A binder to this DUF2262 domain-containing protein from an unclassified Nostoc must satisfy a chemically mixed site. Aliphatic and aromatic side chains from a helix, two loops and a strand lie among charged groups and exposed backbone, so the problem is to cover the nonpolar surface without stranding the polar atoms beside it.

The target sequence is: MSTNDNDKVKSALDRANSVIRELKHYDKTAKKYAVEQLLKLKNETWLDEGETLTSEEFKNRMTLEGLVFFPDGEAEFYYNDGNLFFGHCILIKMDKHNCFVDASIRG

The starting design, a 121-residue nanobody, is: QVQLVESGGGSVQAGGSLRLSCAASGYTYDLLFIAWFRQAPGKGDERVAVIDLIRGKTNYADSVKGRFTISQDNAKNTVYLQMNSLKPEDTALYYCASGSYDRPQIENLNWGQGTQVTVSS

Computed backbone of the complex, before any changes:
């Protein structure tokens, strides 16, 4: 591992520790972002046996299962979907400035 | 970019059957799901059926359960809606939408232009 790569790995670890220290805040904010991005998709296209979901019902199904921190300062939050989208993973991306900027479905 | 083309619409007597197709072309590697909608005269859009193209799971609106079946053709990225025991209330423009893994938000869906179904009593 080169000196430049070692510096980027150390920076990513420092950032991971910082985010994990405030994990409840980031989890809550990521779920709010997921609602903004995906609640309408759920309610308008992914049919369910029950009624449409509220914001709180959507968030309550999500469970944080993984975090990935990249050397460039980006981070990925992986959520179990609680069967919102038939068991696919919900991925929420955070940029190097701690802003959530993308939501996608994985798996 | 994904393009969707519906086909199979037409006129049929009540109690009859029709099979609609939704053919996807273009960058279909990222497709996650295809859903059918319908718009009846003077009514808002109604969700009809959805299929998860990866897991094969399906779901249906209560109004069509037991009468309509959504299925897929793995080789050609075509989804079918088999409509049996048709009622005059099923008269509508039927159209499909597709969504992707990377950009699944409702505003990023790809929409077909639709195929008309008319059911006479």
């Amino acid at each position: 591992m080169s000196t430049n790569d070692n510096d980027k790995v150390k920076s990513a670890l420092d950032r991971a520790n910082s985010v994990i220290r405030e994990l409840k805040h980031y989890d809550k904010t990521a779920k709010k972002y997921a609602v903004e991005q995906l609640l309408k998709l759920k309610n308008e296209t992914w049919l369910d046996e029950g009624e449409t979901l509220t914001s709180e019902e959507f968030k309550n199904r999500m469970t944080l299962e993984g975090l990935v921190f990249f050397p460039d300062g980006e981070a990925e939050f992986y959520y179990n979907d609680g069967n919102l989208f038939f068991g696919h993973c919900i991925l929420i991306k955070m940029d190097k400035h701690n802003c959530f900027v993308d939501a996608s479905i994985r798996g | 970019q994904v393009q969707l083309v519906e086909s199979g619409g037409g006129s049929v007597q009540a109690g009859g059957s029709l099979r609609l197709s939704c053919a996807a072309s273009g960058y279909t590697y990222d497709l996650l799901f295809i859903a059918w909608f319908r718009q009846a005269p003077g009514k808002g859009d109604e969700r009809v059926a959805v299929i998860d193209l990866i897991r094969g799971k399906t779901n249906y609106a209560d109004s069509v359960k037991g009468r309509f079946t959504i299925s897929q053709d793995n080789a050609k990225n075509t989804v079918y809606l088999q409509m049996n025991s048709l009622k005059p209330e099923d008269t509508a423009l039927y159209y499909c939408a597709s969504g992707s893994y990377d950009r699944p938000q409702i505003e990023n869906l790809n929409w077909g232009q639709g195929t008309q179904v008319t059911v006479s009593s």

Numbering is sequential along each chain and follows no antibody scheme. All structures and binding outcomes described here come from computation rather than experiment.

In the starting model, CDR1 lies against the target's Leu41, Thr45, Trp46, His88 and Ile105, while CDR2 meets the loop spanning Phe86 to His88. CDR3 reaches both the helix and the C-terminal strand, and framework residues meet the stretch around Glu44. Each mutant is compared with the working design, the best obtained up to that point.

## Leu32 to threonine

If L32T is adopted, the mutant is predicted to bind less well than the working design. The binder's Leu32, in CDR1, rests against the target's Trp46, His88 and Ile105, whereas threonine makes no persistent contact. The shorter, more polar side chain probably cannot reach across this largely hydrophobic patch. Leucine is retained.

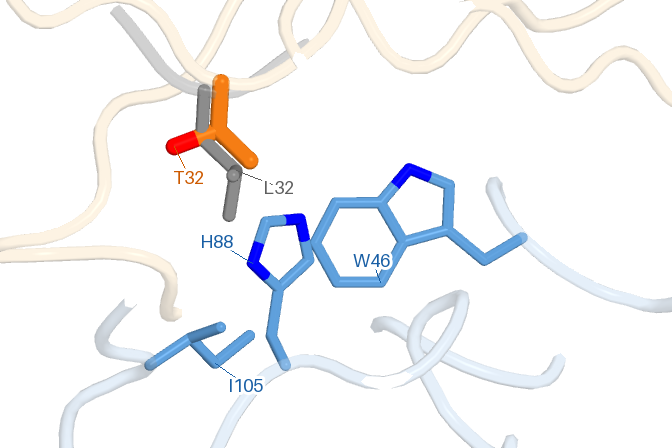
L32T beside the target's Trp46, His88 and Ile105, with the old side chain in gray, the new one in orange and target residues in blue. In every panel, a dashed line is a polar contact in that particular model; the description keeps to bonds found in a majority of the models.

## Phe33 to glutamate

The predicted effect of F33E is much weaker binding. The binder's Phe33, also in CDR1, covers the target's Leu41, Thr45 and Trp46. The mutant yields no reliable docked arrangement, so its contacts cannot be read, but replacing an aromatic ring with a carboxylate would be expected to remove nonpolar packing and impose a desolvation cost. Phenylalanine stays.

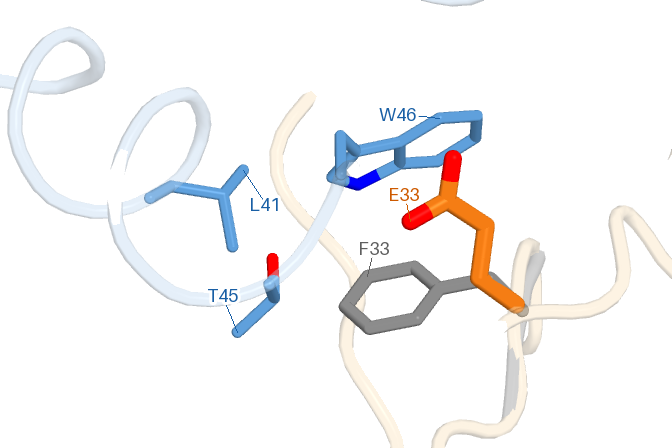
F33E, superimposed on the earlier design's pose, with the target's Leu41, Thr45 and Trp46.

## Pro104 to glycine

For P104G, the computed outcome is strongly unfavorable relative to the working design. The binder's Pro104, in CDR3, sits against Leu38 of the target helix and Ser104 and Ile105 of the strand. With glycine, the complex cannot be modelled with confidence. Glycine removes both the ring's nonpolar surface and its restraint on the backbone, and either loss could be responsible. Proline is kept.

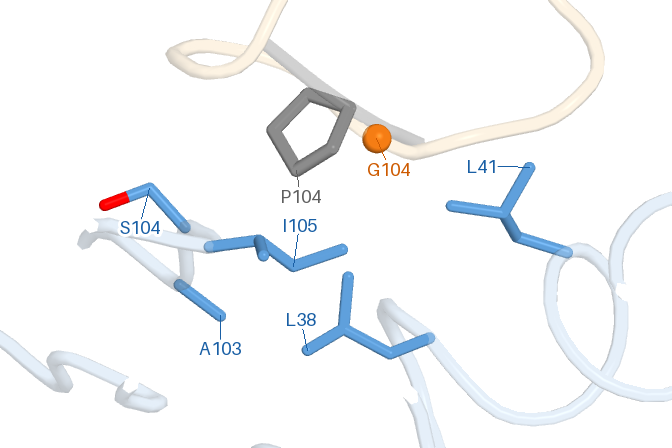
P104G with the target's Leu38, Leu41, Ala103, Ser104 and Ile105.

## Ile106 to threonine

When I106T is introduced, predicted binding is essentially unchanged. The binder's Ile106, in CDR3, lies against the target's Lys40 and Leu41. Threonine still meets Lys40 and exchanges the packing on Leu41 for a hydrogen bond to its backbone, which may offset the lost hydrophobic surface. With no clear gain, isoleucine remains.

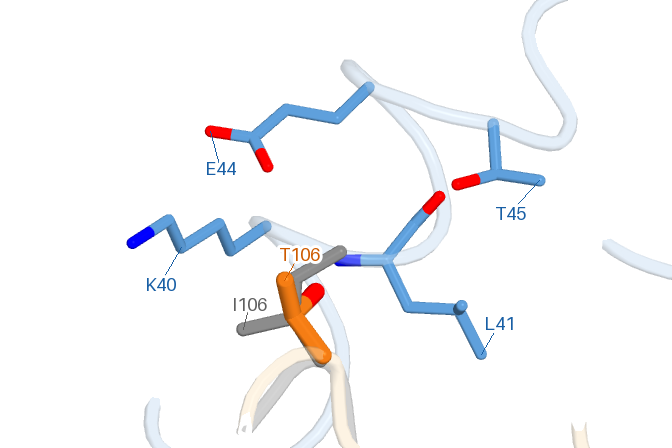
I106T with the target's Lys40, Leu41, Glu44 and Thr45.

## Phe33 to tyrosine

In the presence of F33Y, modelled binding appears diminished. Tyrosine preserves the contacts with the target's Thr45 and Trp46 but loses Leu41. In the framework, the binder's Phe37 parts from the target's Glu44, and its Arg47 shifts a backbone hydrogen bond from the target's Asn43 to Thr45. Together with the glutamate mutant, this suggests that position 33 accommodates polar groups poorly, even a hydroxyl on an otherwise identical ring. The substitution is discarded.

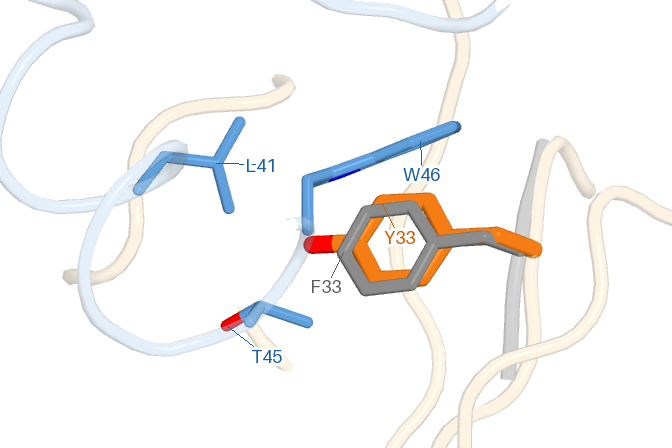
F33Y with the target's Leu41, Thr45 and Trp46.

## Ala35 to arginine

If A35R is made, the working design is expected to remain the better binder. The binder's Ala35, at the end of CDR1, only grazes the target's Thr45. Arginine packs against and hydrogen-bonds to Thr45 and also bonds to the backbone of Glu44, but the binder's Phe37 loses contact with both residues. The new polar interactions seem not to repay the displaced aromatic packing, and alanine is retained.

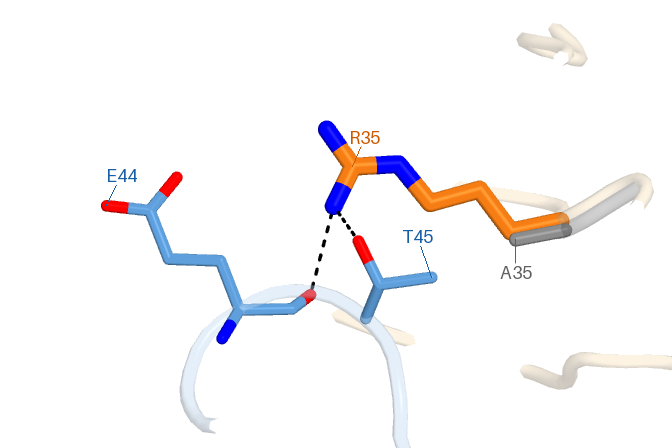
A35R with the target's Glu44 and Thr45.

## Pro104 to glutamate

The expected effect of P104E is a large loss of binding. Glutamate keeps none of proline's contacts with the target's Leu38, Ser104 and Ile105 and finds no stable replacement. The backbone hydrogen bond between the binder's Tyr101 and the target's Ile105 also disappears, suggesting that proline helps hold CDR3 against the strand. The working design is unaltered.

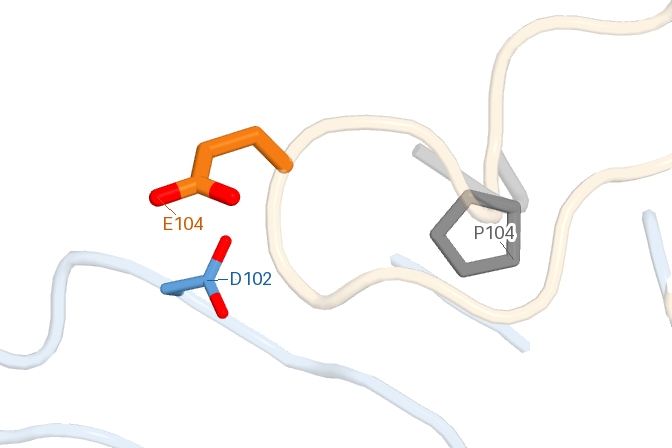
P104E with the target's Asp102, the earlier binder being superimposed on the mutant's pose.

## Val50 to histidine

For V50H, the computed outcome is favorable relative to the working design. The binder's Val50, in CDR2, makes only marginal contact with the target's Thr45, Trp46 and Leu47, whereas histidine packs against Thr45, Trp46 and Phe86. The larger, flat imidazole plausibly fills space that valine leaves open beside these aromatic rings. This apparently outweighs the loss of framework contacts with the target's Asn43 and Glu44, and V50H enters the working design.

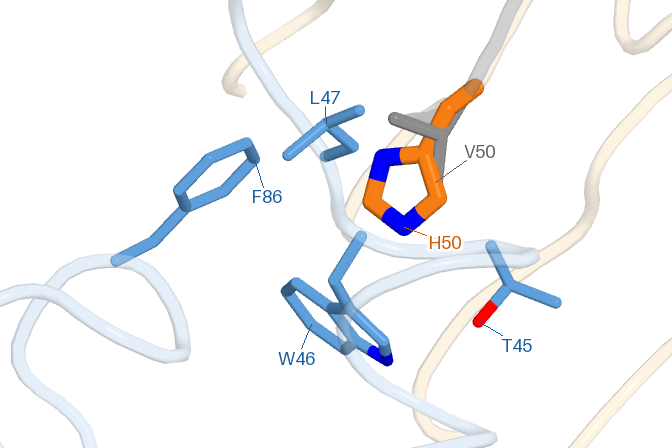
V50H with the target's Thr45, Trp46, Leu47 and Phe86.

## Tyr101 to glutamine

When Y101Q is introduced, predicted binding improves. Glutamine at this CDR3 position gives up tyrosine's packing against the target's Ile105 but preserves the hydrogen bond between their backbones. Elsewhere, the binder's Arg55 gains a hydrogen bond to the backbone of the target's Gly107, while its Asn59 bonds to the backbone of Trp46 and meets Phe86. The benefit may therefore be indirect, with a slimmer side chain letting CDR2 settle more closely. Y101Q is carried forward alongside V50H.

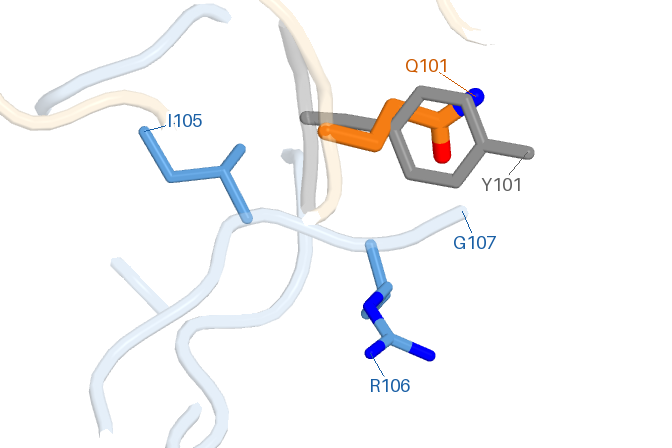
Y101Q with the target's Ile105, Arg106 and Gly107.

## Pro104 to aspartate

In the presence of P104D, modelled binding appears greatly diminished. Where proline meets the target's Ser104 and Ile105, aspartate lies against Lys8 and Pro71 and forms a salt bridge with Lys8. These contacts belong to a different binding pose, so the salt bridge adds nothing to the original interface. As with glycine and glutamate, removing the ring seems to undermine the whole arrangement, and proline stays.

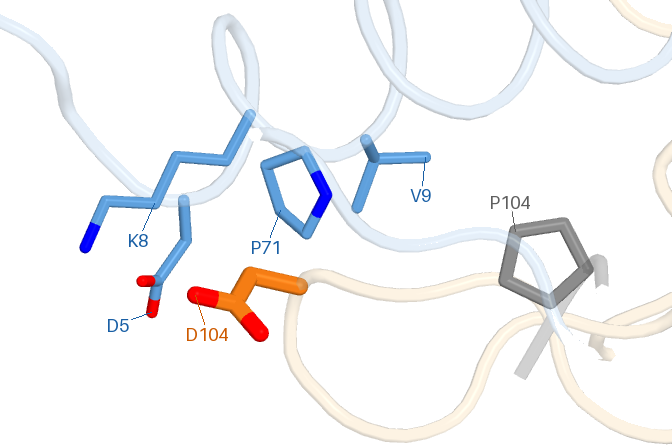
P104D with the target's Asp5, Lys8, Val9 and Pro71, the earlier binder being superimposed on the mutant's pose.

## Thr58 to valine

If T58V is adopted, the mutant is predicted to match the working design. The binder's Thr58, in CDR2, has no consistent contact with the target, and the similarly shaped valine merely brushes Phe86. Exchanging a hydroxyl for a methyl group presumably matters little at the margin of the interface. Threonine remains.

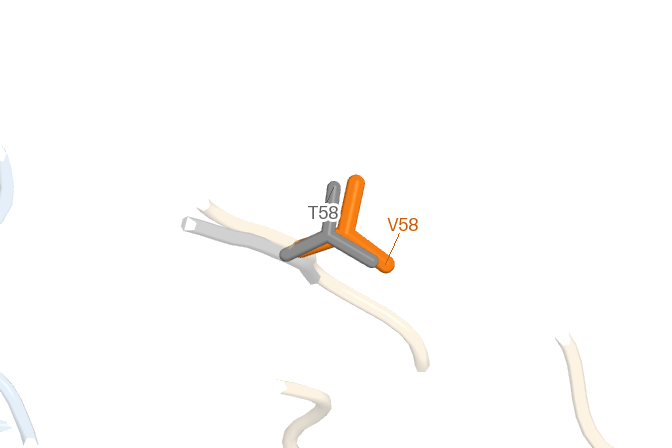
T58V, with no target residue near enough to be drawn.

## Leu32 to phenylalanine

The predicted effect of L32F is to leave binding much as it is. Phenylalanine covers the same target residues as leucine, namely Trp46, His88 and Ile105. Nearby, the binder's Gln101 gains hydrogen bonds to the target backbone while Arg55 and Asn59 lose such bonds. Read with the threonine mutant, this suggests that position 32 needs hydrophobic bulk, whether aliphatic or aromatic. Leucine is kept.

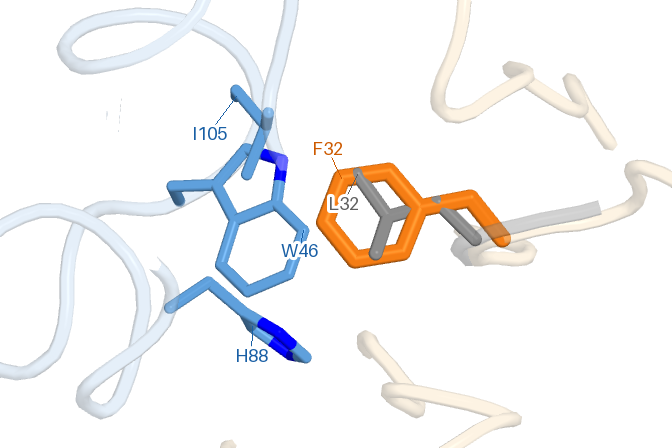
L32F with the target's Trp46, His88 and Ile105.

## Lys57 to arginine

For K57R, the computed outcome is level with the working design. Both side chains at this CDR2 position lie against the target's Phe86, and arginine adds a hydrogen bond to Asn83. That bond may contribute little if it merely replaces bonds to water. The substitution is not taken up.

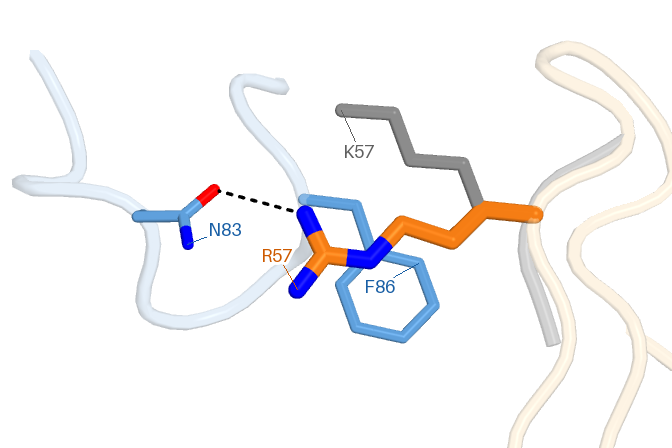
K57R with the target's Asn83 and Phe86.

## Asp52 to methionine

When D52M is introduced, predicted binding is greatly weakened. The binder's Asp52, in CDR2, sits among the target's Trp46, Phe86 and His88 and hydrogen-bonds to His88. Methionine touches the same rings but lacks that bond, and the binder's neighboring Ile54 also loses contact with His88. Despite its aromatic surroundings, this position appears to need a compact polar partner for the histidine, although methionine's greater length may also contribute. Aspartate is retained.

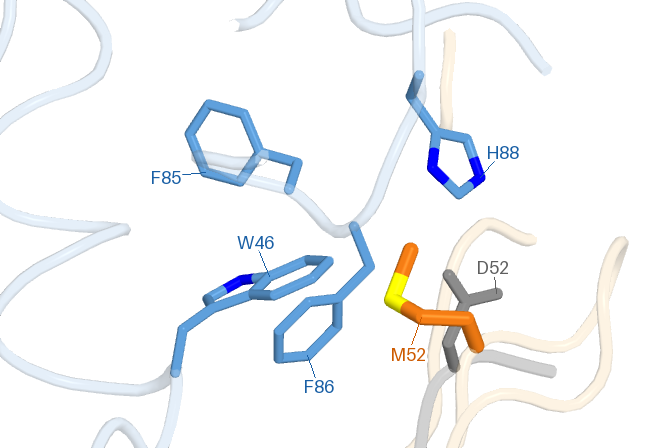
D52M with the target's Trp46, Phe85, Phe86 and His88.

## Asn59 to leucine

In the presence of N59L, modelled binding appears enhanced. The binder's Asn59, in CDR2, hydrogen-bonds to the backbone of the target's Trp46 and lies against Asp48 and Phe86. Leucine forfeits the bond but keeps both packing partners and adds Trp46. The binder's Arg47 and His50 meanwhile exchange their packing on the target's Thr45 for hydrogen bonds to its backbone. A nonpolar side chain probably suits the adjacent rings better than an amide, and the rearranged bonds may help. N59L joins the working design.

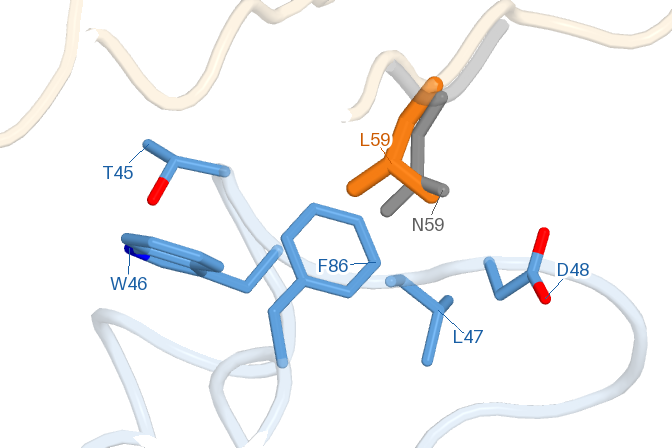
N59L with the target's Thr45, Trp46, Leu47, Asp48 and Phe86.

## Thr58 to valine beside Leu59

If T58V is made in this new background, the mutant is expected to bind about as well as the working design. Threonine and valine each make only glancing contact with the target's Phe86, so the neighboring leucine does not appear to give this position a larger role. Threonine again stays.

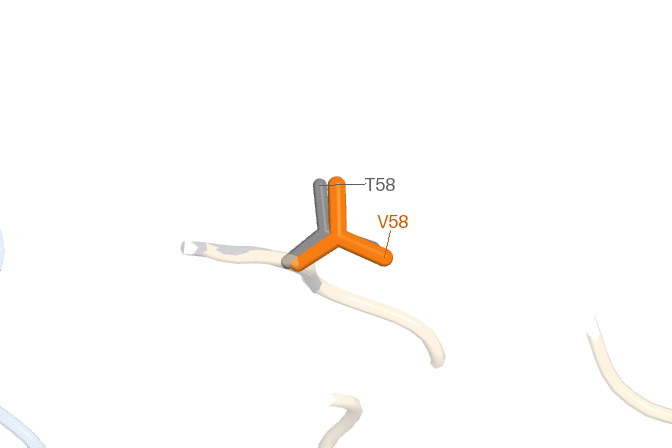
T58V in the Leu59 background, with no target residue within drawing range.

## Ile54 to leucine

The expected effect of I54L is no appreciable change in binding. Both isomers at this CDR2 position rest against the target's His88, suggesting that the contact is insensitive to where the side chain branches. Isoleucine is kept.

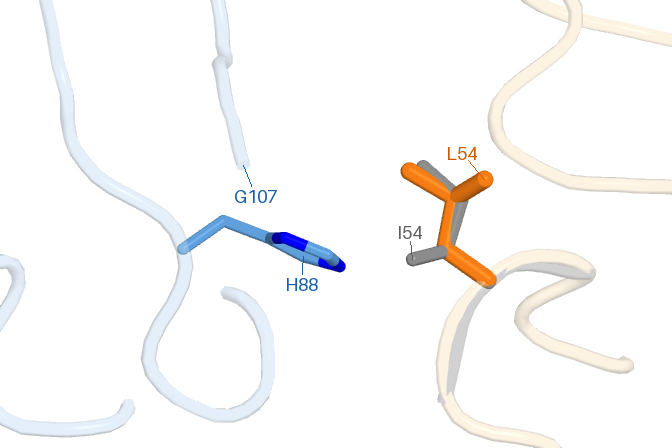
I54L with the target's His88 and Gly107.

## The resulting design and the requirements of the site

The best design overall carries V50H+N59L+Y101Q. It has a confidently modelled interface and is predicted to bind far better than the starting nanobody.

Its sequence is: QVQLVESGGGSVQAGGSLRLSCAASGYTYDLLFIAWFRQAPGKGDERVAHIDLIRGKTLYADSVKGRFTISQDNAKNTVYLQMNSLKPEDTALYYCASGSQDRPQIENLNWGQGTQVTVSS

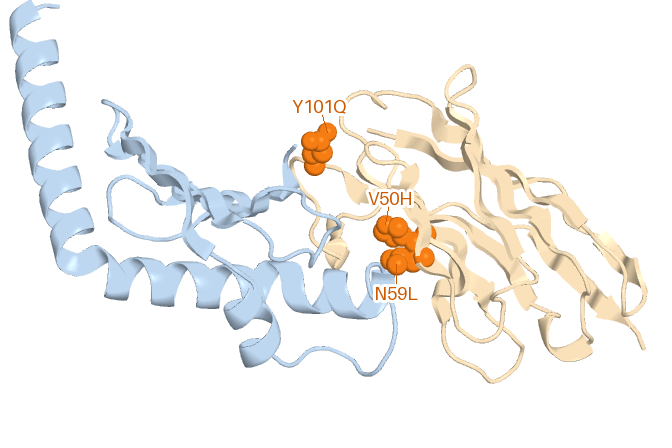
The final complex, with the target in pale blue, the binder in pale orange and side chains that differ from the start as orange spheres.

The predictions favor a binder that surrounds the target's Trp46 and its neighbors with well-fitted, mostly nonpolar side chains. On the binder, this means leucine or phenylalanine at position 32, phenylalanine at 33, histidine at 50 and leucine at 59. Within that cluster, they favor keeping Asp52 as a hydrogen-bonding partner for the target's His88.

In CDR3, the models favor Pro104 between the target's helix and strand, and glutamine over tyrosine at position 101, with the backbone bond to the target's Ile105 preserved. The binder's Arg55, Asp102 and Gln105 supply further polar contacts, including a salt bridge from Asp102 to the target's Arg106, but their importance is untested. Binder positions 54, 57, 58 and 106 tolerate the substitutions tried without predicted gain.

The predictions disfavor a small polar residue at binder position 32, added polarity at 33, a bulky arginine at 35, methionine in place of Asp52, and glycine or an acidic residue in place of Pro104.